The target is AA9 family lytic polysaccharide monooxygenase A from Thermothelomyces thermophilus, a fungal copper enzyme that cleaves polysaccharides by oxidation. The site considered here is made mostly of loops, where exposed aromatic side chains lie among small and polar residues.

Target sequence: HYTLPRVGTGSDWQHVRRADNWQNNGFVGDVNSEQIRCFQATPAGAQDVYTVQAGSTVTYHANPSIYHPGPMQFYLARVPDGQDVKSWTGEGAVWFKVYEEQPQFGAQLTWPSNGKSSFEVPIPSCIRAGNYLLRAEHIALHVAQSQGGAQFYISCAQLQVTGGGSTEPSQKVSFPGAYKSTDPGILININYPVPTSYQNPGPAVFRC

The binder is a minibinder of 74 residues in three helices, and it starts as: MAANGLSVEQVVTKLESIAENYLAVRRAGAPPEILERILRYFQEYPDDVDLDSYSEDERRRIVETYERQRARIR

Co-folded model of the target and the binder:
Amino acid sequence: HYTLPRVGTGSDWQHVRRADNWQNNGFVGDVNSEQIRCFQATPAGAQDVYTVQAGSTVTYHANPSIYHPGPMQFYLARVPDGQDVKSWTGEGAVWFKVYEEQPQFGAQLTWPSNGKSSFEVPIPSCIRAGNYLLRAEHIALHVAQSQGGAQFYISCAQLQVTGGGSTEPSQKVSFPGAYKSTDPGILININYPVPTSYQNPGPAVFRC
Amino acid sequence: MAANGLSVEQVVTKLESIAENYLAVRRAGAPPEILERILRYFQEYPDDVDLDSYSEDERRRIVETYERQRARIR
Repeated sequence: HYTLPRVGTGSDWQHVRRADNWQNNGFVGDVNSEQIRCFQATPAGAQDVYTVQAGSTVTYHANPSIYHPGPMQFYLARVPDGQDVKSWTGEGAVWFKVYEEQPQFGAQLTWPSNGKSSFEVPIPSCIRAGNYLLRAEHIALHVAQSQGGAQFYISCAQLQVTGGGSTEPSQKVSFPGAYKSTDPGILININYPVPTSYQNPGPAVFRC
Repeated sequence: MAANGLSVEQVVTKLESIAENYLAVRRAGAPPEILERILRYFQEYPDDVDLDSYSEDERRRIVETYERQRARIR
């Protein structure tokens, strides 16, 4: 169990909304719960916003590290004009995927993120400038062989994206809504027999 | 209900499910390193669900289930 509390060179929970697991390092178990969005049963903003240029990367940090097998995934959602990134809930079909991690197949499934405490997240070069939430998600699959067994480690960073273009992502999903507990990338036995394929849950990665 | 959104019944059922998976995988002849990995996941699960967030009676049920299943899988 671990948290995803920080981006860039900031402090824990400075730019990242404080997840409900901040003291116990727990997980979200129910994909239909409010916590599946930003790991907050009651949405609440962070004190600061992290500035990043479209087309660059954001370093997202784990504490202490990601150590259960499963994919890192990242989504963005643009805060509507006139709304405050520090209070916007991210409700609705507003989330588009910007990164998903593929496993390496072999004697066991391995994900490059396993054992790591930092991750480089690409920010698409073509999206509109403005305020966004960046949803970090690690899906731990070590006990996902029965329904409800996948463990979700989630947080949402508050970003100001500068530069960019005018492309509007078309494939957007909601949290809750995007996942079913029976999705093949969520309900899966990764231990034995070792799978030879993996289907990431959620939409395809948005590409410029 | 704990911060993770799982009832005590769901936690108990999951412990039983992990133990059953261990036994099925062992019967299928899986290599020892796979069995050791599944056993580690079983042993970690009470910490993953944050026992302190459950009532005393609920914690007792979880611990009793854990010990019963651990005895089955060794």

All structures and effects on binding described here come from computation, and none is an experimental result.

At the outset, the binder's N4, L6 and V49 gather around target F27, while its V25, A30 and I34 meet target Y192. The binder's helices also set I18 against target V143 and Y41 against target H142. Each round alters the parent sequence, meaning the best design so far, and is judged against it. Residues belong to the binder unless assigned to the target.

Round 1 makes the change V25A in helix 1, and predicted affinity rises. Valine rests against target Y192, and alanine keeps that contact with two fewer methyl groups. Elsewhere, S17 gains a hydrogen bond to target Q145, and the backbone of D48 gains one to target H1. The smaller side chain may let the helix settle more comfortably beside the tyrosine ring. V25A enters the parent sequence.

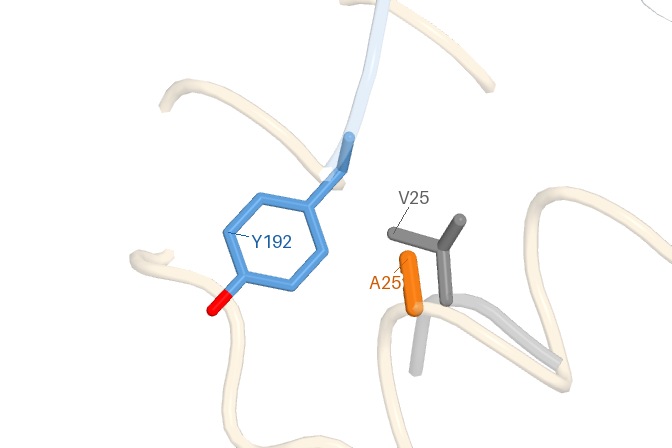
V25A beside target Y192, with the old side chain in gray, the new one in orange and the target residue in blue. Each close-up shows one of several predicted models, with close polar atoms joined by dashes; only those that persist from model to model count as bonds in the text.

Round 2 tries A28V, one turn further along helix 1, and the design is predicted to bind worse. Alanine only grazes target Y192, whereas valine presses against it. However, N21 trades its hydrogen bond with target N189 for one with target N191, and the D48 backbone loses its bond to target H1. A branched side chain here may nudge the binder out of position, at a cost that the added contact does not repay. A28 stays.

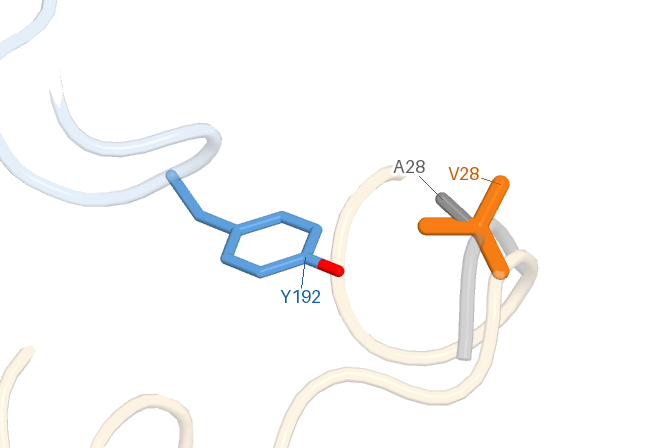
A28V shown with target Y192.

In round 3, the change is Q69L in helix 3, and predicted affinity increases. Neither glutamine nor leucine makes lasting contact with the target, and the D48 backbone loses its hydrogen bond to target H1, so the contacts do not explain the gain. Leucine generally favors helices, which makes an effect on the binder's own fold possible. Q69L is carried forward.

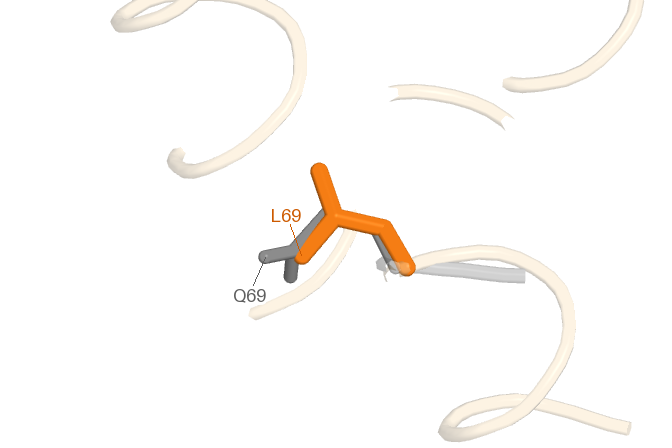
Q69L, with no target residue near enough to be drawn.

Round 4 introduces I34M in helix 2, and predicted affinity falls. Both side chains lie against target Y192. The differences appear in helix 1, where K14 moves its hydrogen bond from the backbone of target Q147 to that of target V143, and S17 loses its bond to target S146. Flexible methionine may brace the tyrosine less firmly than compact isoleucine, allowing the binder to shift. The change is dropped.

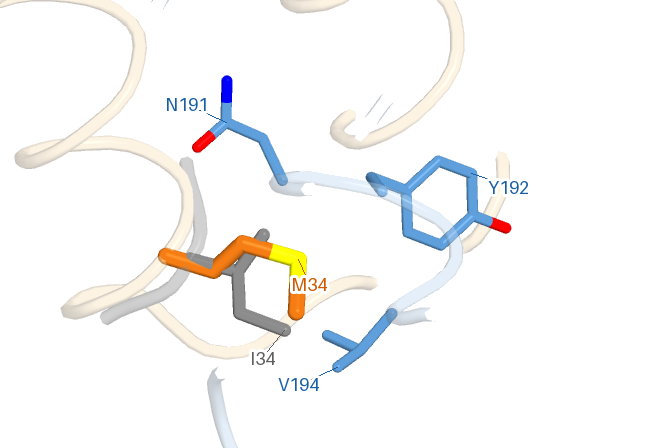
I34M with target N191, Y192 and V194.

Round 5 combines K14L, A28W, P31Y and I34F, and the result is predicted to bind far worse. In the parent sequence, K14 in helix 1 bonds to the backbone of target Q147 and lies along target G148 and G149. I34 contacts target Y192, with A28 and the loop residue P31 at its fringe. The variant cannot be placed reliably on the target, so its contacts are unknown. Three new aromatic rings around one tyrosine could well cause crowding, but their effect cannot be separated from the loss of the lysine. None is kept.

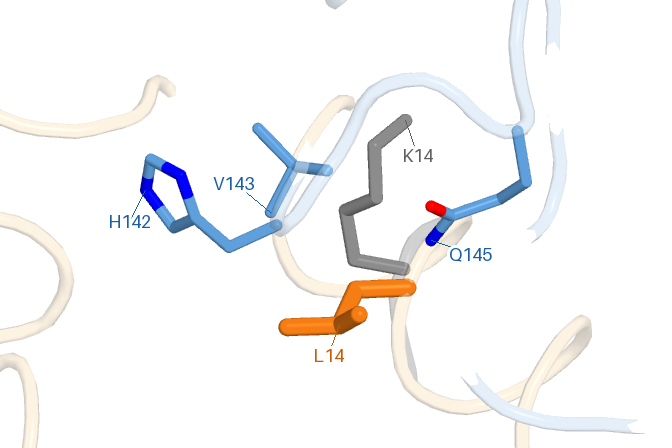
K14L with target H142, V143 and Q145, the old binder being laid onto the new pose.

With N4S, L39F, D50P and R60K in round 6, predicted affinity decreases. In the opening loop, serine keeps asparagine's contact with target F27 and forms a backbone hydrogen bond with target G29. In the loop after helix 2, proline leans on target N24, which aspartate had only brushed. Positions 39 and 60, in helices 2 and 3, have no persistent target contact before or after. Proline might constrain its loop, or phenylalanine might disturb the fold, but no single change can be blamed. The parent sequence stands.

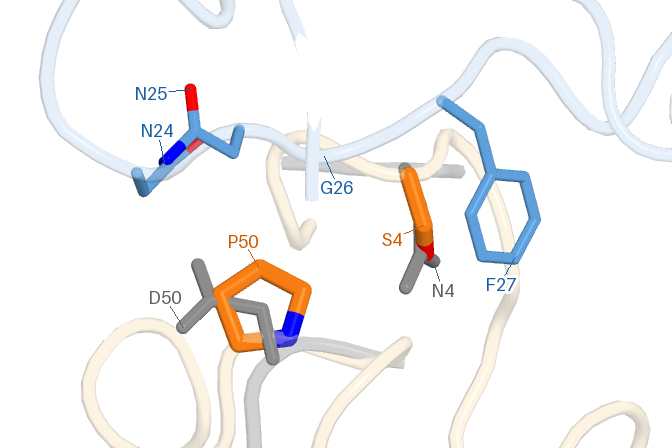
N4S and D50P with target N24, N25, G26 and F27.

Round 7 tests D50Q alone, and the binder is predicted to bind worse. Where aspartate skims target N24 and N25, the longer, neutral glutamine reaches target H1 and N24 and hydrogen bonds to the latter's backbone. Meanwhile K14 loses its hold on target Q147 and G148. Contacts gained on one target loop seem to come at the expense of another, which is a reason to inspect the whole interface after a local change. D50 is retained.

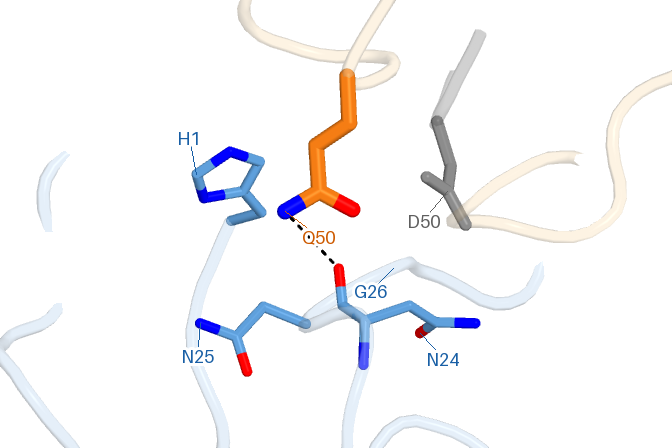
D50Q with target H1, N24, N25 and G26.

Round 8 brings N4M to the opening loop, and predicted affinity is about the same. Asparagine contacts target F27, while methionine spreads across target N24 and G26 as well. The backbones of D47 and D48 gain hydrogen bonds to target H1, but D48 loses its bond to target H142. Gains and losses may roughly cancel, and the change is not adopted.

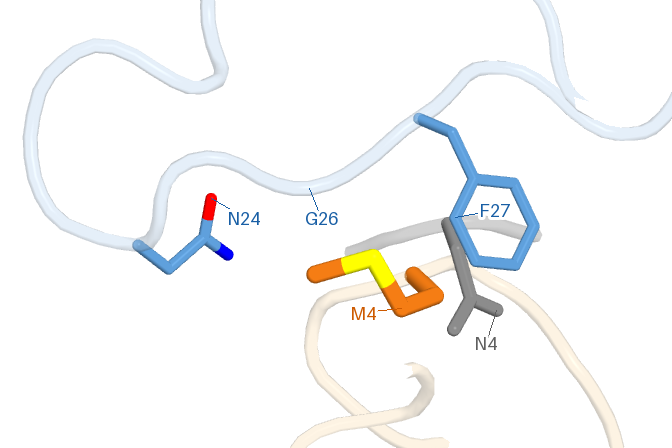
N4M with target N24, G26 and F27.

Round 9 joins S17A, I34W, D47S and D50H, and predicted affinity falls sharply. Alanine in helix 1 gives up serine's hydrogen bonds to target Q145 and S146. Tryptophan keeps the contact with target Y192 and extends to target A107 and V194. S47 in helix 2 bonds through its backbone to target H1, and H50 bonds to the backbones of target N24 and G26, where both aspartates had made only glancing contact. The bulky tryptophan may wedge the binder into a poorer fit, although four simultaneous changes leave the cause open. All are discarded.

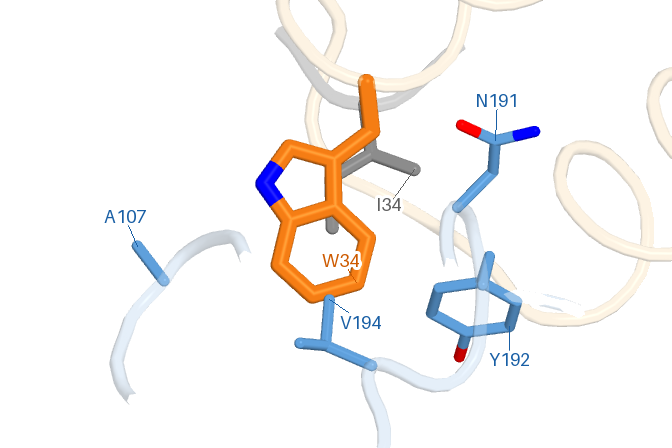
I34W with target A107, N191, Y192 and V194.

Round 10 joins V12A, K14V, S17A and V49I, and the design is predicted to bind better. Valine at position 14 forgoes lysine's hydrogen bond to target Q147 and sits against target V143 and G149, a nonpolar patch that plausibly suits a short hydrophobic side chain. At the end of helix 2, isoleucine keeps valine's contact with target F27 and offers it an extra carbon. The opening loop also engages further, with N4 bonding backbone to backbone with target G29, and L6 touching target G29 and G148.

Position 12 in helix 1 remains out of contact, and S17A again removes the hydrogen bonds to target Q145 and S146. Since S17A appears in both this round and the previous one, it cannot by itself decide the outcome. The credit belongs to the group, and all four changes enter the parent sequence.

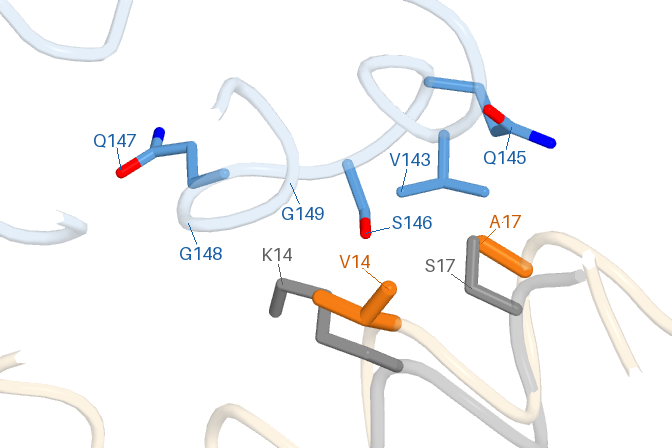
K14V and S17A with target V143 and the target stretch from Q145 to G149.

In round 11, A24E in helix 1 leaves predicted affinity essentially unchanged. Neither residue engages the target, so the new charge probably faces solvent. D48 gains contact with target Q151 and D50 with target N24, without evident benefit. The parent sequence keeps A24.

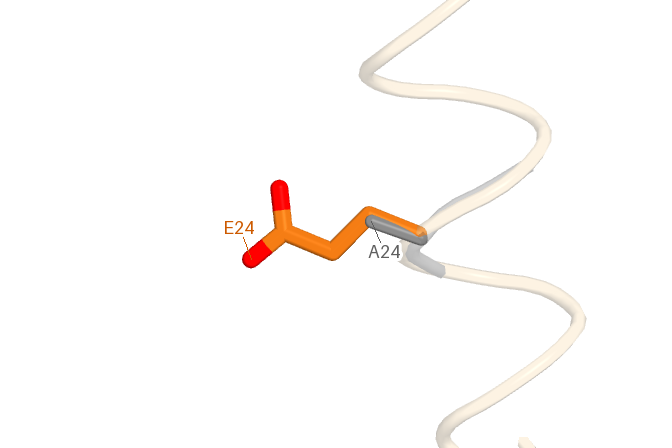
A24E, with no target residue within drawing distance.

Round 12 repeats A24E alongside I34V, Q43E and D50G, and the variant is predicted to bind about as well as the parent sequence. Valine preserves isoleucine's contact with target Y192, perhaps because it shares the compact, branched shape. Positions 24 and 43, the latter in helix 2, stay clear of the target. Glycine removes the hydrogen bond from D50 to target N24, suggesting that this bond is dispensable, at least in this combination. The set is not carried forward.

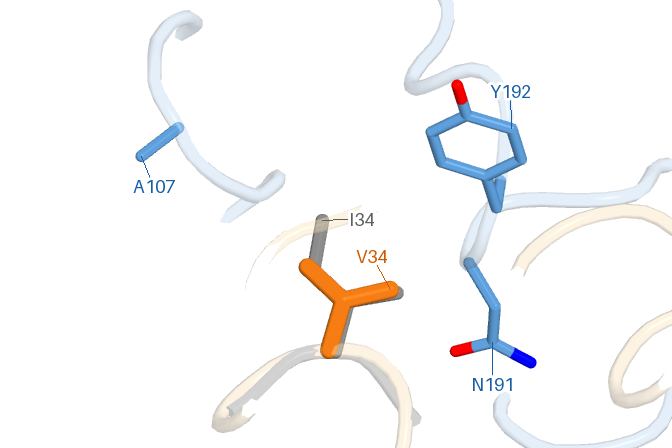
I34V with target A107, N191 and Y192.

Round 13 applies A3S, A30V, Y41L and D47L, and predicted affinity decreases. In the loops, position 3 remains marginal, and valine at 30 touches target Y192 as alanine did. In helix 2, leucine at 41 keeps tyrosine's contacts with target H142 and V143 but no longer reaches target N191, and position 47 loses its backbone hydrogen bond to target H1. I34 also parts from target Y192, and D48 loses its bond to target Q151. The broad tyrosine ring may bridge two target loops better than leucine can, though that change is not tested alone. The parent sequence is unaltered.

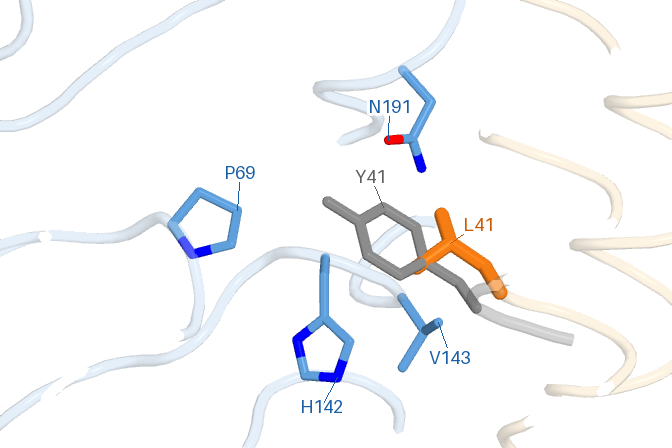
Y41L with target P69, H142, V143 and N191.

Round 14 makes the change V14H, and predicted affinity holds roughly level. In place of valine's contacts with target V143 and G149, histidine lies along target S146, G148 and G149, hydrogen bonding to the serine and to the backbone of target G148. In exchange, L6 loses target G29 and G148, and Y41 loses target V143. Polar and nonpolar arrangements appear to serve about equally here. V14 remains.

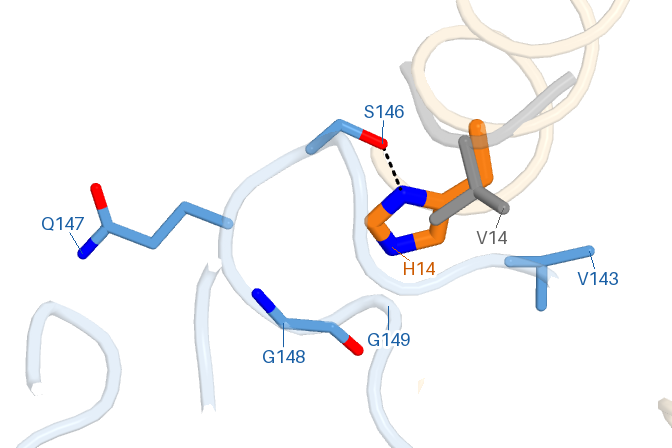
V14H with target V143, S146, Q147, G148 and G149.

Round 15 tries E33A in helix 2, with no appreciable shift in predicted affinity. Neither glutamate nor alanine holds a contact with the target. Further along the helix, hydrogen bonds disappear between the D47 backbone and target H1, and between D48 and target H142 and Q151, which suggests that these bonds form and break at little cost. E33 is kept.

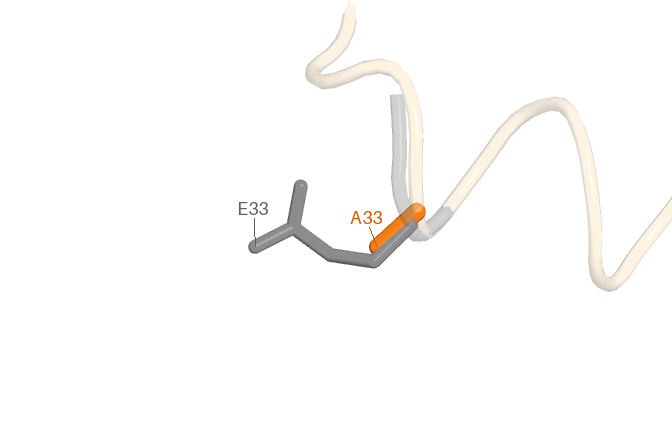
E33A, with no target residue close enough to show.

Round 16 combines T13R, Q43L, P46V and D50G, and the design is predicted to bind about equally well. Arginine in helix 1 only grazes target S146, as threonine did, and positions 43 and 46 in helix 2 remain off the interface. Glycine again removes the bond to target N24, and the same D47 and D48 bonds vanish as in round 15. This supports the inference that these polar contacts contribute modestly. None of the changes is adopted.

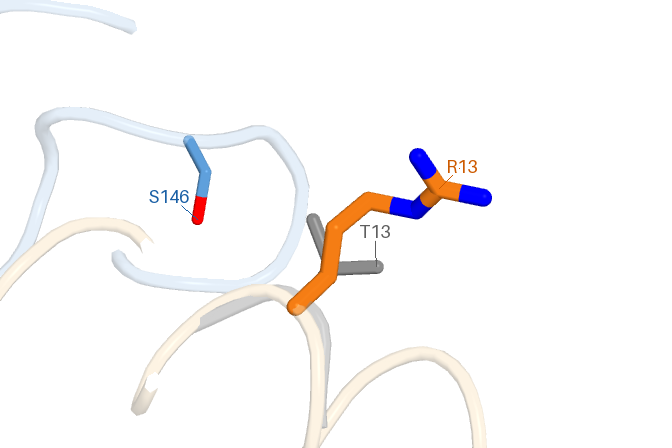
T13R with target S146.

The best design overall is the parent sequence established in round 10. It carries V12A, K14V, S17A, V25A, V49I and Q69L, is predicted to bind far better than the starting design, and has a confidently modelled interface.

Its sequence is: MAANGLSVEQVATVLEAIAENYLAARRAGAPPEILERILRYFQEYPDDIDLDSYSEDERRRIVETYERLRARIR

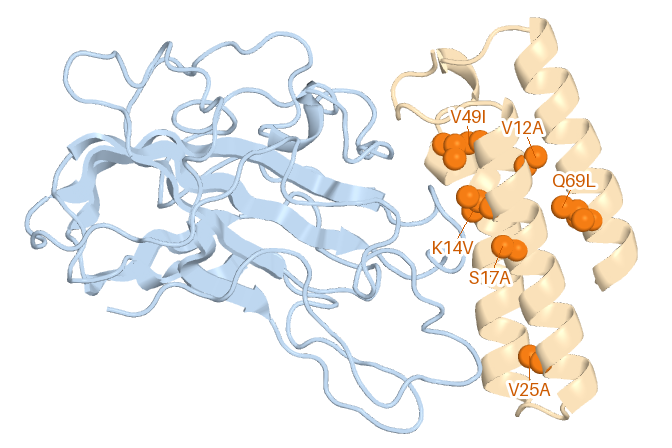
The whole final complex, with the target in pale blue, the binder in pale orange and the side chains that differ from the start as orange spheres.

The predictions favor a binder that fits closely around three features of the target. At target Y192, they favor small residues, with alanine at 25, 28 and 30, and a compact branched residue at 34, either isoleucine or, in one combination, valine. At target F27, the favored design uses aliphatic L6 and I49, together with N4, whose backbone pairs with target G29. Around target V143, it uses nonpolar V14 and I18 and aromatic Y41 and Y45, with Y41 also spanning target H142 and N191. Histidine is a comparable alternative at 14.

Polar side chains complete the modelled interface: N21 bonds to target N189 and the backbone of target Y192, R37 to target Q108, and D48 to target H1, H142 and Q151. These three are never changed, so their individual worth is untested. The predictions argue against added bulk or a flexible chain beside target Y192, and against larger residues at 50 that reach for target N24. They also give tentative grounds for keeping the ring at 41. Against this target, an added contact is a poor guide to predicted affinity unless the rest of the interface is considered with it.